Mutating a minibinder against a bacterial pyridoxamine 5'-phosphate oxidase N-terminal domain-containing protein

Target sequence: MSKYENAMKLMEERCGNGKEEVIALGTIALSLSAAGNPRPAVRMVCAYYEDGVFYVSTDAKKNKMLQIEKNNEVSVCGLDWYALQGTAENLGWVKDEKNAEIRSKFKKIFNWFDEVGDEDNPNSIVLRISLTEGTIIDNERKYGEYQYEVDFINKTAK

Starting binder sequence: MEEIKEEYRLLVRALKDFGLDKLARVFDAVLESNINDEEILQDDIAVLRKVVESELKKEEEEAK

Computed backbone of the complex, before any changes:
């Protein structure tokens, strides 16, 4: 069993298996800092995790979606045990036929979705965050390692 | 804006009361980082409400 396989097991055990996760989602802000530099923006979102991907129900007109449209590089952080990088994609209207499986997951996992997901609104969309790399921490050393530096694209870890 | 910040802080306190201290610390840091962004604060409040409601439902089930 590779370090990569063990890191993926940790992700599924801790944030997968049909659980709602609250994550910090980092994006690139549209405006520059006071010093004239690009800068991050961060907010919390509800998501579910599956196989190297976080899925989010959100509104296409939110600032984060405008930011992602301009620059799709994002970061996600789950408390004190992972800090990951990824790319974000707006998959379109949540009721689009191509999103039916994800919509079913939203209904099952998010107990608020039927009431506040606003799914009949064309601006209610699926945001897909495909992880690319990052750090996973395991204080318990379940698979013998404390820390994993993961490359999700090449499927390696060290 | 003061009403939004007050609700935010009350919900964070509720997280602490449920023993979710680490998550509460993250929301406190996010509040300070976004203190002037009403949309982000409202989005965070929506998430906080969902978490608190989920914890209340868990307590009701455990009491049975």
């Amino acid at each position: 069993m590779s370090k990569y396989e063990n890191a993926m097991k940790l992700m599924e055990e801790r944030c997968g298996n049909g659980k709602e996760e609250v994550i910090a989602l980092g994006t690139i802000a549209l405006s520059l800092s006071a010093a004239g530099n690009p800068r991050p923006a961060v907010r919390m979102v509800c998501a579910y995790y599956e196989d190297g991907v976080f899925y989010v129900s959100t509104d296409a007109k939110k600032n984060k979606m405008l930011q992602i449209e301009k620059n799709n590089e994002v970061s996600v952080c789950g408390l004190d045990w992972y800090a990951l990088q990824g790319t974000a994609e707006n998959l379109g209207w949540v009721k689009d036929e191509k999103n039916a499986e994800i919509r079913s997951k939203f209904k099952k996992i998010f107990n608020w979705f039927d009431e506040v997901g606003d799914e009949d609104n064309p601006n209610s969309i699926v945001l897909r965050i495909s992880l690319t790399e990052g750090t996973i921490i395991d204080n318990e050393r379940k698979y013998g390692e404390y820390q994993y530096e993961v490359d999700f694209i090449n499927k390696t870890a060290k | 804006m003061e009403e939004i910040k007050e609700e935010y802080r009350l919900l964070v306190r509720a997280l602490k009361d449920f023993g979710l201290d680490k998550l509460a610390r993250v929301f406190d840091a996010v509040l300070e980082s976004n203190i002037n962004d009403e949309e982000i604060l409202q989005d965070d409040i929506a998430v906080l409400r969902k978490v608190v409601e989920s914890e209340l439902k868990k307590e009701e089930e455990e009491a049975k």

All structures and effects on binding described here were computed, not measured.

The first step changed binder aspartate 44 to leucine, in helix 3. The starting design, which served as the template, had no reliable placement on the target, so Asp44 had no known partners. The predicted binding outlook was negative. The variant could not be placed either, so no contacts explained the decline.

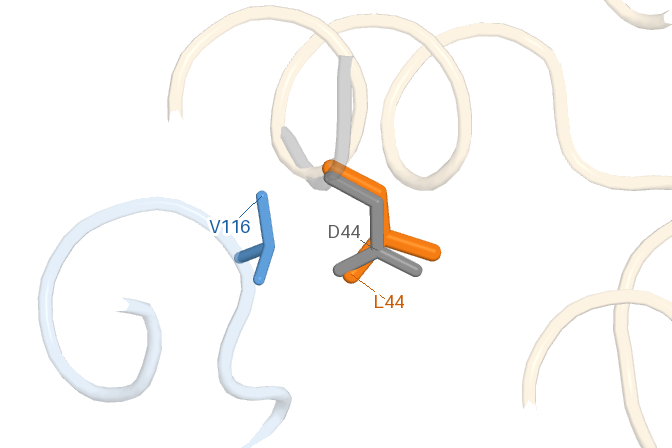
Aspartate 44 to leucine near target Val116, with the old binder overlaid on the new pose, the old side chain gray, the new one orange and target residues blue. Dashes in these pictures mark polar contacts in a single prediction; a bond that most other predictions lack is treated as absent in the text.

Next, phenylalanine 27 in helix 2, also without assignable contacts, went to valine. With this mutation in place, predicted binding was weaker than the template's. The pose stayed uncertain, though losing a large hydrophobic ring may have mattered.

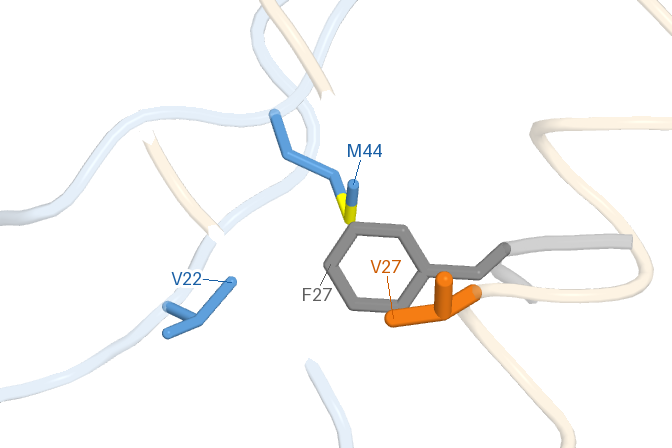
Phenylalanine 27 to valine, with target Val22 and Met44.

The same unplaced template then had lysine 50 in helix 3 changed to phenylalanine. In silico, this looked like a wash. With neither design docked convincingly, it said little about the position.

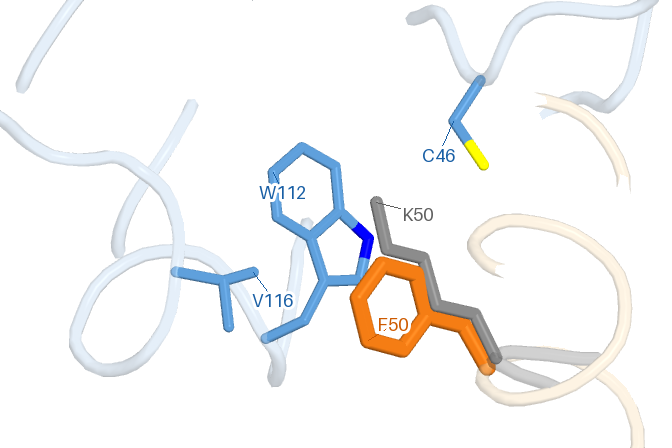
Lysine 50 to phenylalanine, with target Cys46, Trp112 and Val116.

The following step took aspartate 43, another helix 3 residue with undefined partners, to glutamate. The predicted binding advantage went to the variant, which became the template. A credible pose emerged, with Glu43 against target Lys62 and salt-bridged to target Lys64. The extra methylene probably let the carboxylate reach this basic patch.

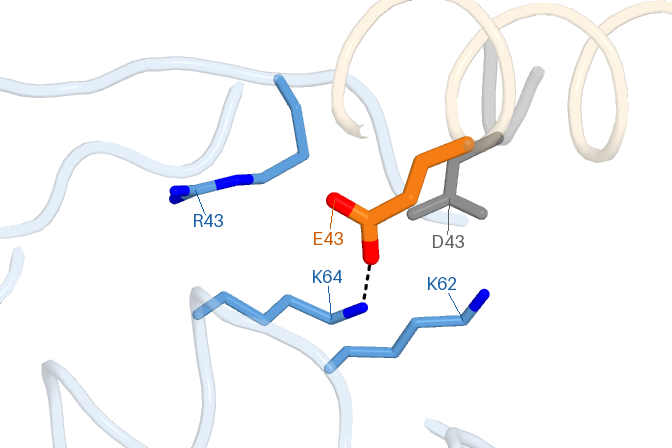
Aspartate 43 to glutamate, with target Arg43, Lys62 and Lys64.

Glutamate 59, late in helix 3 and without a consistent target contact, was changed to glutamine. Modelled affinity seemed the same, and the template was kept. Gln59 found no partner either, so the charge here probably mattered little.

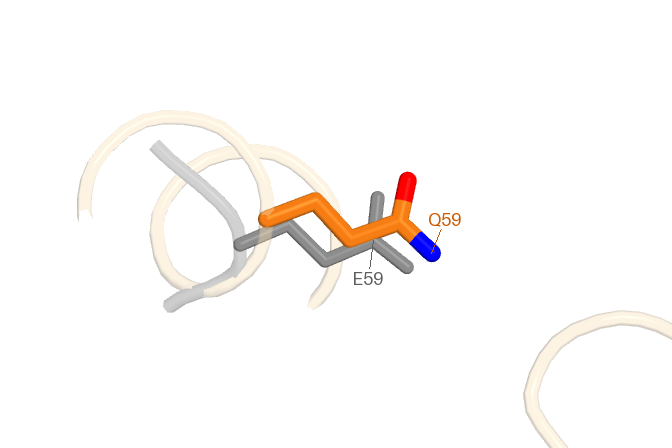
Glutamate 59 to glutamine, with the old binder overlaid on the new pose and no target residue close enough to draw.

Four mutations then came together: valine 30 to leucine, glutamate 39 to aspartate, alanine 46 to leucine and glutamate 53 to isoleucine. Val30 had rested on target Met44, Glu39 had hydrogen-bonded to target Asn63, including its backbone, and the other two had no regular partners. Predicted binding improved greatly, and all four were carried forward.

Leu30 stayed on target Met44, and Asp39 still bonded to target Asn63, though not to its backbone. Leu46 grazed target Lys62, while Ile53 settled on target Trp112 and Val116. Binder Glu43 added a salt bridge to target Arg43, and a few packing contacts elsewhere disappeared. New hydrophobic burial and charge pairing plausibly helped, but this step alone could not divide the credit.

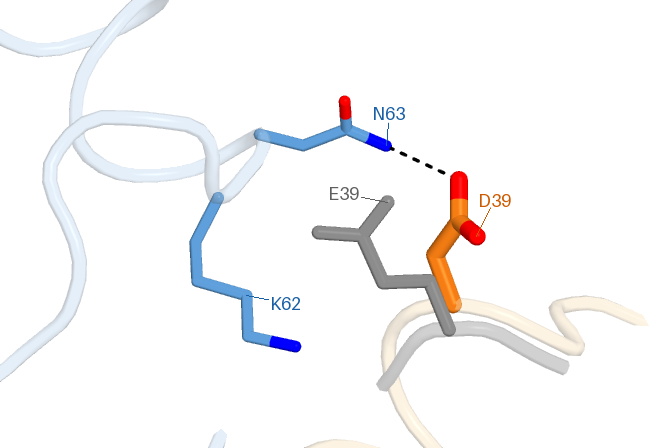
Glutamate 39 to aspartate, with target Lys62 and Asn63.

Alanine 29, a helix 2 residue with no lasting target contact, went to isoleucine. The computed outlook for binding was negative, and the mutation was dropped. Ile29 did not engage the target either, leaving the loss unexplained by contacts.

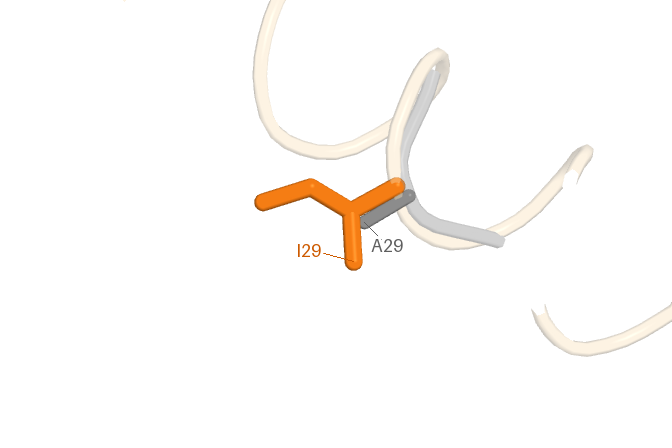
Alanine 29 to isoleucine, with no target residue near enough to show.

The next step changed valine 47 to arginine. Val47, in helix 3, had packed against target strand residues Met44 and Val45. With arginine in place, predicted binding was much weaker than the template's. The binder no longer docked reliably, suggesting that a long, charged side chain could not fit against this strand.

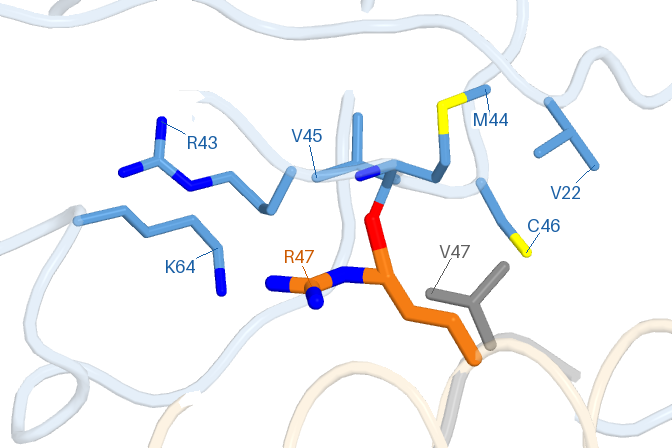
Valine 47 to arginine, with target residues including Met44, Val45 and Cys46.

Another step combined lysine 22 to tryptophan, leucine 23 to phenylalanine, aspartate 39 to tyrosine and aspartate 44 to glutamine. Lys22 had lain against target Leu79 and salt-bridged target Asp80, and Leu23 had touched target Val22. Asp39 had bonded to target Asn63, while Asp44 had met target Arg43 and hydrogen-bonded to the target Met44 backbone. In silico, the set looked like a major downgrade and was discarded.

The new residues largely kept those neighbors, and Gln44 retained the backbone bond. However, Trp22 could not pair with target Asp80, and binder Glu43 lost its bridge to target Arg43. Weakened charge pairing was a plausible cause, though no single mutation could be blamed.

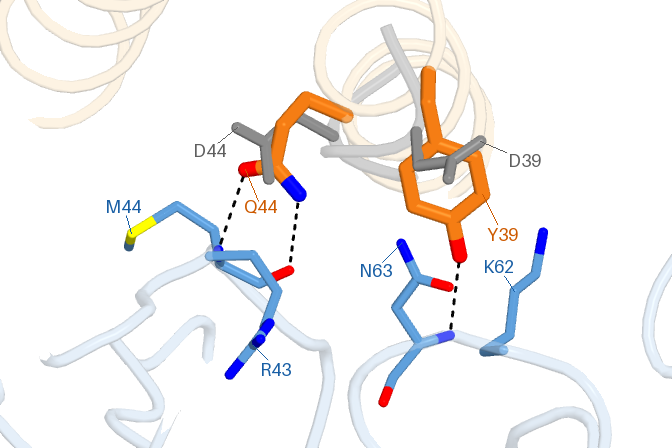
Aspartate 44 to glutamine and aspartate 39 to tyrosine, with target Arg43, Met44, Lys62 and Asn63.

Aspartate 44 to glutamate was then tried alone, lengthening the side chain that met target Arg43 and the target Met44 backbone. The template held a large advantage in predicted binding. Glu44 still touched target Arg43 but lost the backbone bond, and binder Asn34 lost its bond to the target Val42 backbone. Since the charge was unchanged, the site apparently depended on aspartate's short reach.

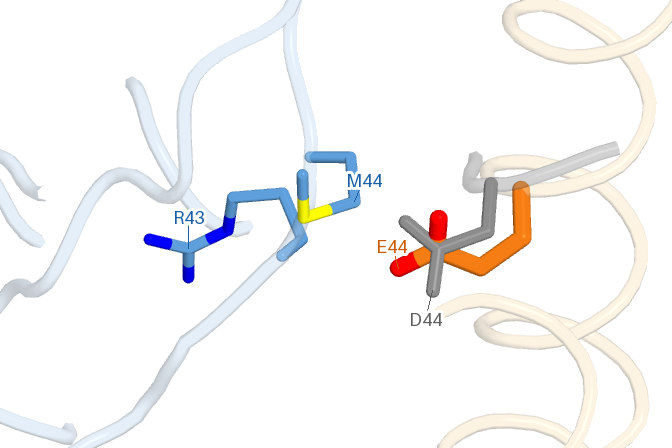
Aspartate 44 to glutamate, with target Arg43 and Met44.

Valine 51 in helix 3, which only brushed target Val22, went to isoleucine. Computed affinity appeared unchanged, so valine stayed. Ile51 made fuller contact with target Val22, and binder Leu23 reached target Leu79, but this extra packing evidently added little.

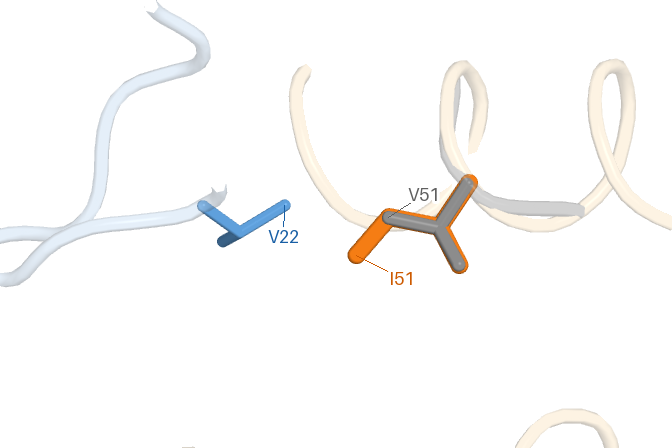
Valine 51 to isoleucine, with target Val22.

Aspartate 39, the partner of target loop residue Asn63, was then returned to glutamate. Predicted binding deteriorated sharply, and aspartate was retained. Glu39 still bonded to target Asn63, but binder Glu43 lost target Arg43 and binder Asn34 lost target Val42. The longer side chain may have satisfied its own partner while displacing its neighbors. This reversal also suggested that Asp39 had contributed to the earlier four-mutation gain.

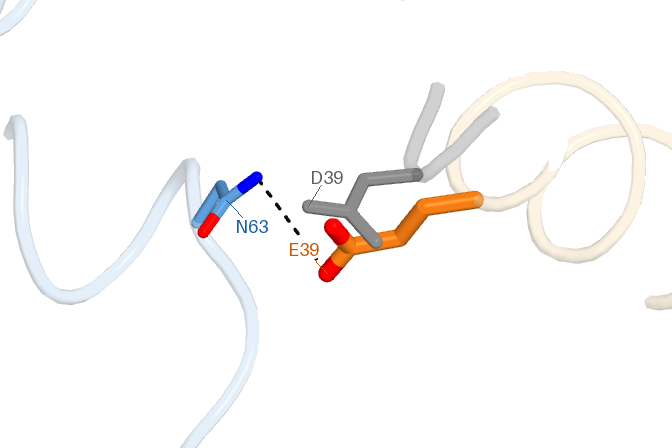
Aspartate 39 to glutamate, with target Asn63.

The next step grouped leucine 23 to valine, phenylalanine 27 to tyrosine, aspartate 44 to serine and lysine 58 to arginine. Leu23 and Phe27 had shared target Val22, with Phe27 also covering target Met44. Asp44 had engaged target Arg43 and Met44, and Lys58 had skimmed target Asn111. The predicted binding outlook was strongly negative, and none was kept. Val23, Ser44 and Arg58 had no stable partners, and Tyr27 touched only target Met44. These losses probably added up, but their shares were unknown.

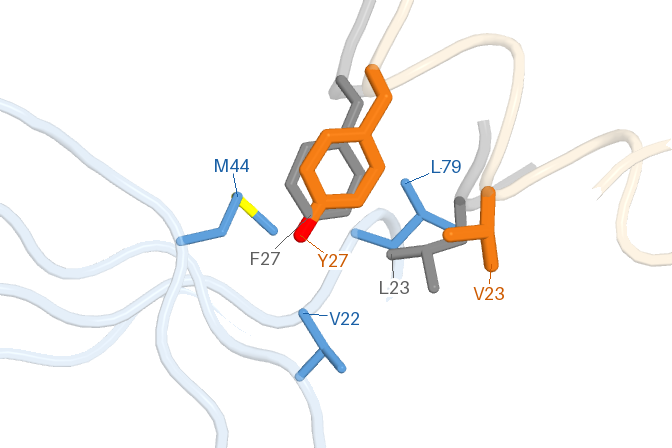
Phenylalanine 27 to tyrosine and leucine 23 to valine, with target Val22, Met44 and Leu79.

A single mutation followed, phenylalanine 27 to histidine, replacing the ring that spanned target Val22 and Met44. With histidine there, modelled binding was far weaker than the template's. His27 kept only target Met44, and the bridge from binder Glu43 to target Arg43 broke. Together with the valine and tyrosine variants, this suggested that the patch needed a ring both large and nonpolar.

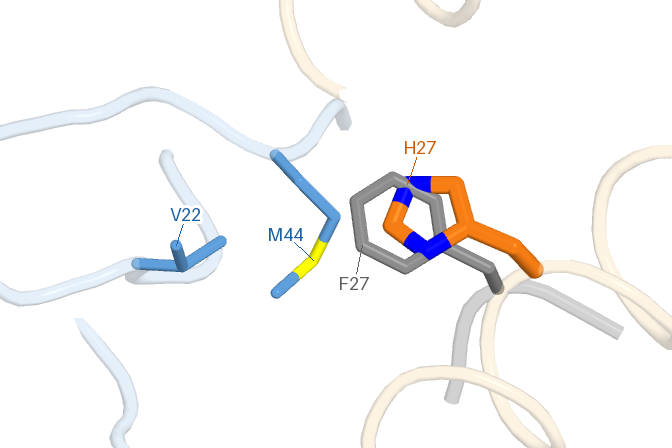
Phenylalanine 27 to histidine, with target Val22 and Met44.

Valine 47, still lying on target Met44 and Val45, was then changed to threonine. In silico, it looked like an upgrade and became the template. Thr47 kept both contacts and added a hydrogen bond to the target Met44 backbone, although binder Glu43 left target Lys62 and binder Ser54 lost a bond to target Asn111. Unlike arginine, threonine has nearly valine's shape, so it could probably supply a hydroxyl without crowding the strand.

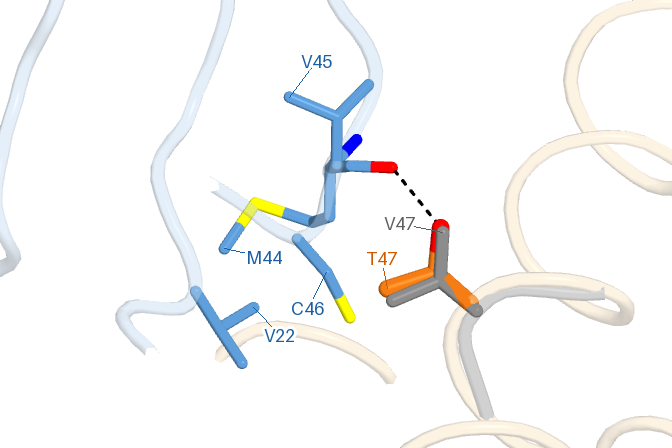
Valine 47 to threonine, with target Val22, Met44, Val45 and Cys46.

Arginine 25 in helix 2, which had no persistent target partner, went to glycine. Predicted binding was a tie, and the template stood. Gly25 made no contact either, and glycine's usual cost to a helix was not apparent.

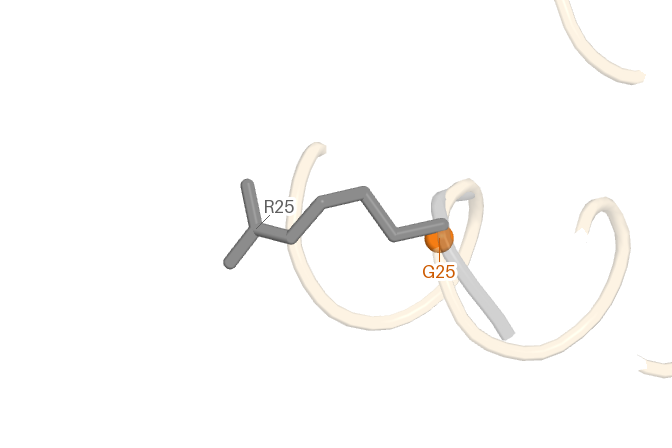
Arginine 25 to glycine, with no target residue within drawing range.

Then came glutamate 43 to leucine. Glu43 had formed salt bridges with both target Arg43 and Lys64. The variant's computed affinity seemed far lower, and it was set aside. Leu43 merely brushed target Lys62, while binder Asp39 lost target Asn63 and binder Asp44 lost target Arg43. The glutamate had probably anchored this whole polar cluster.

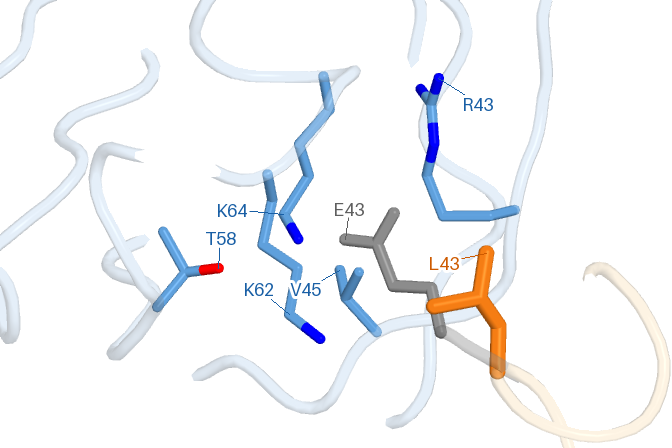
Glutamate 43 to leucine, with target residues including Arg43, Lys62 and Lys64.

A further step combined lysine 22 to leucine, leucine 23 to arginine, glutamate 43 to alanine and lysine 50 to tyrosine. Lys22 had met target Leu79 and Asp80, Leu23 target Val22, and Glu43 target Arg43 and Lys64. Lys50 had lain along target Cys46, Trp112 and Val116. Predicted binding deteriorated severely, and the template was kept. No dependable pose remained. Losing Glu43 was a likely contributor, given the leucine result, but the four effects could not be separated.

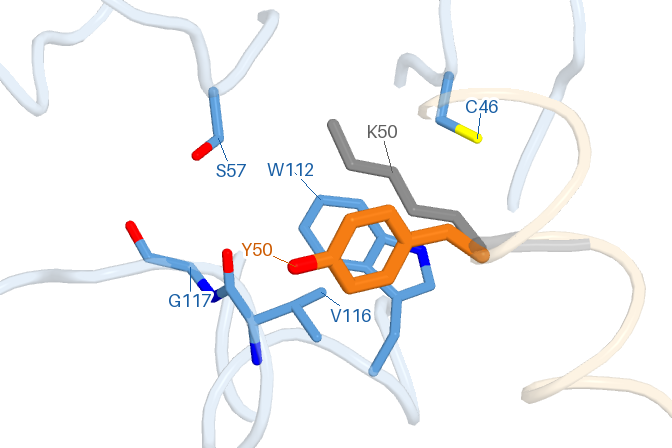
Lysine 50 to tyrosine, overlaid on the template's pose, with target residues including Cys46, Trp112 and Val116.

The best design overall was the threonine 47 template, which also carried Leu30, Asp39, Glu43, Leu46 and Ile53. It had a confidently modelled interface and far better predicted binding than the start.

Final binder sequence: MEEIKEEYRLLVRALKDFGLDKLARVFDALLESNINDEDILQEDILTLRKVVISELKKEEEEAK

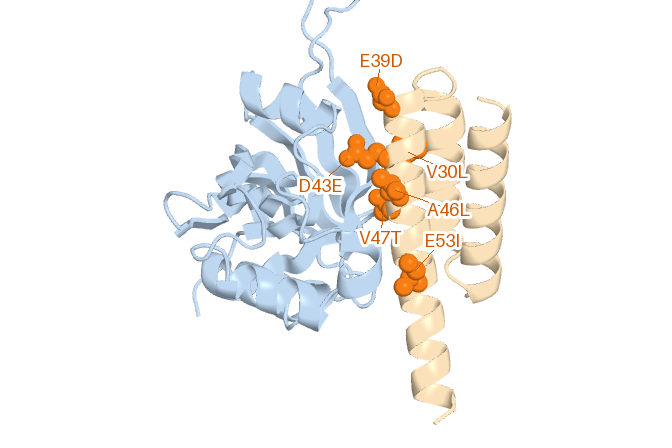
The final complex, with the target pale blue, the binder pale orange and side chains that differ from the start as orange spheres.

For this target, the predictions favored a precisely fitted acidic cluster on binder helix 3: a long glutamate at 43 for target Arg43 and Lys64, and short aspartates at 39 for target Asn63 and at 44 for the target Met44 backbone. Position 47 did best with a compact threonine bonding to that same backbone. On helix 2, they favored phenylalanine at 27 across target Val22 and Met44, flanked by nonpolar Leu23, Val26 and Leu30.

Binder Lys50 and Ile53 covered target Trp112 and Val116, while binder Lys22, Ser54 and Lys57 paired with target Asp80, Glu20 and Glu115, respectively, though their individual worth was not established. The predictions argued against lengthening either aspartate, shortening or neutralizing Glu43, placing a long charged residue at 47, making position 27 smaller or more polar, or putting isoleucine at 29.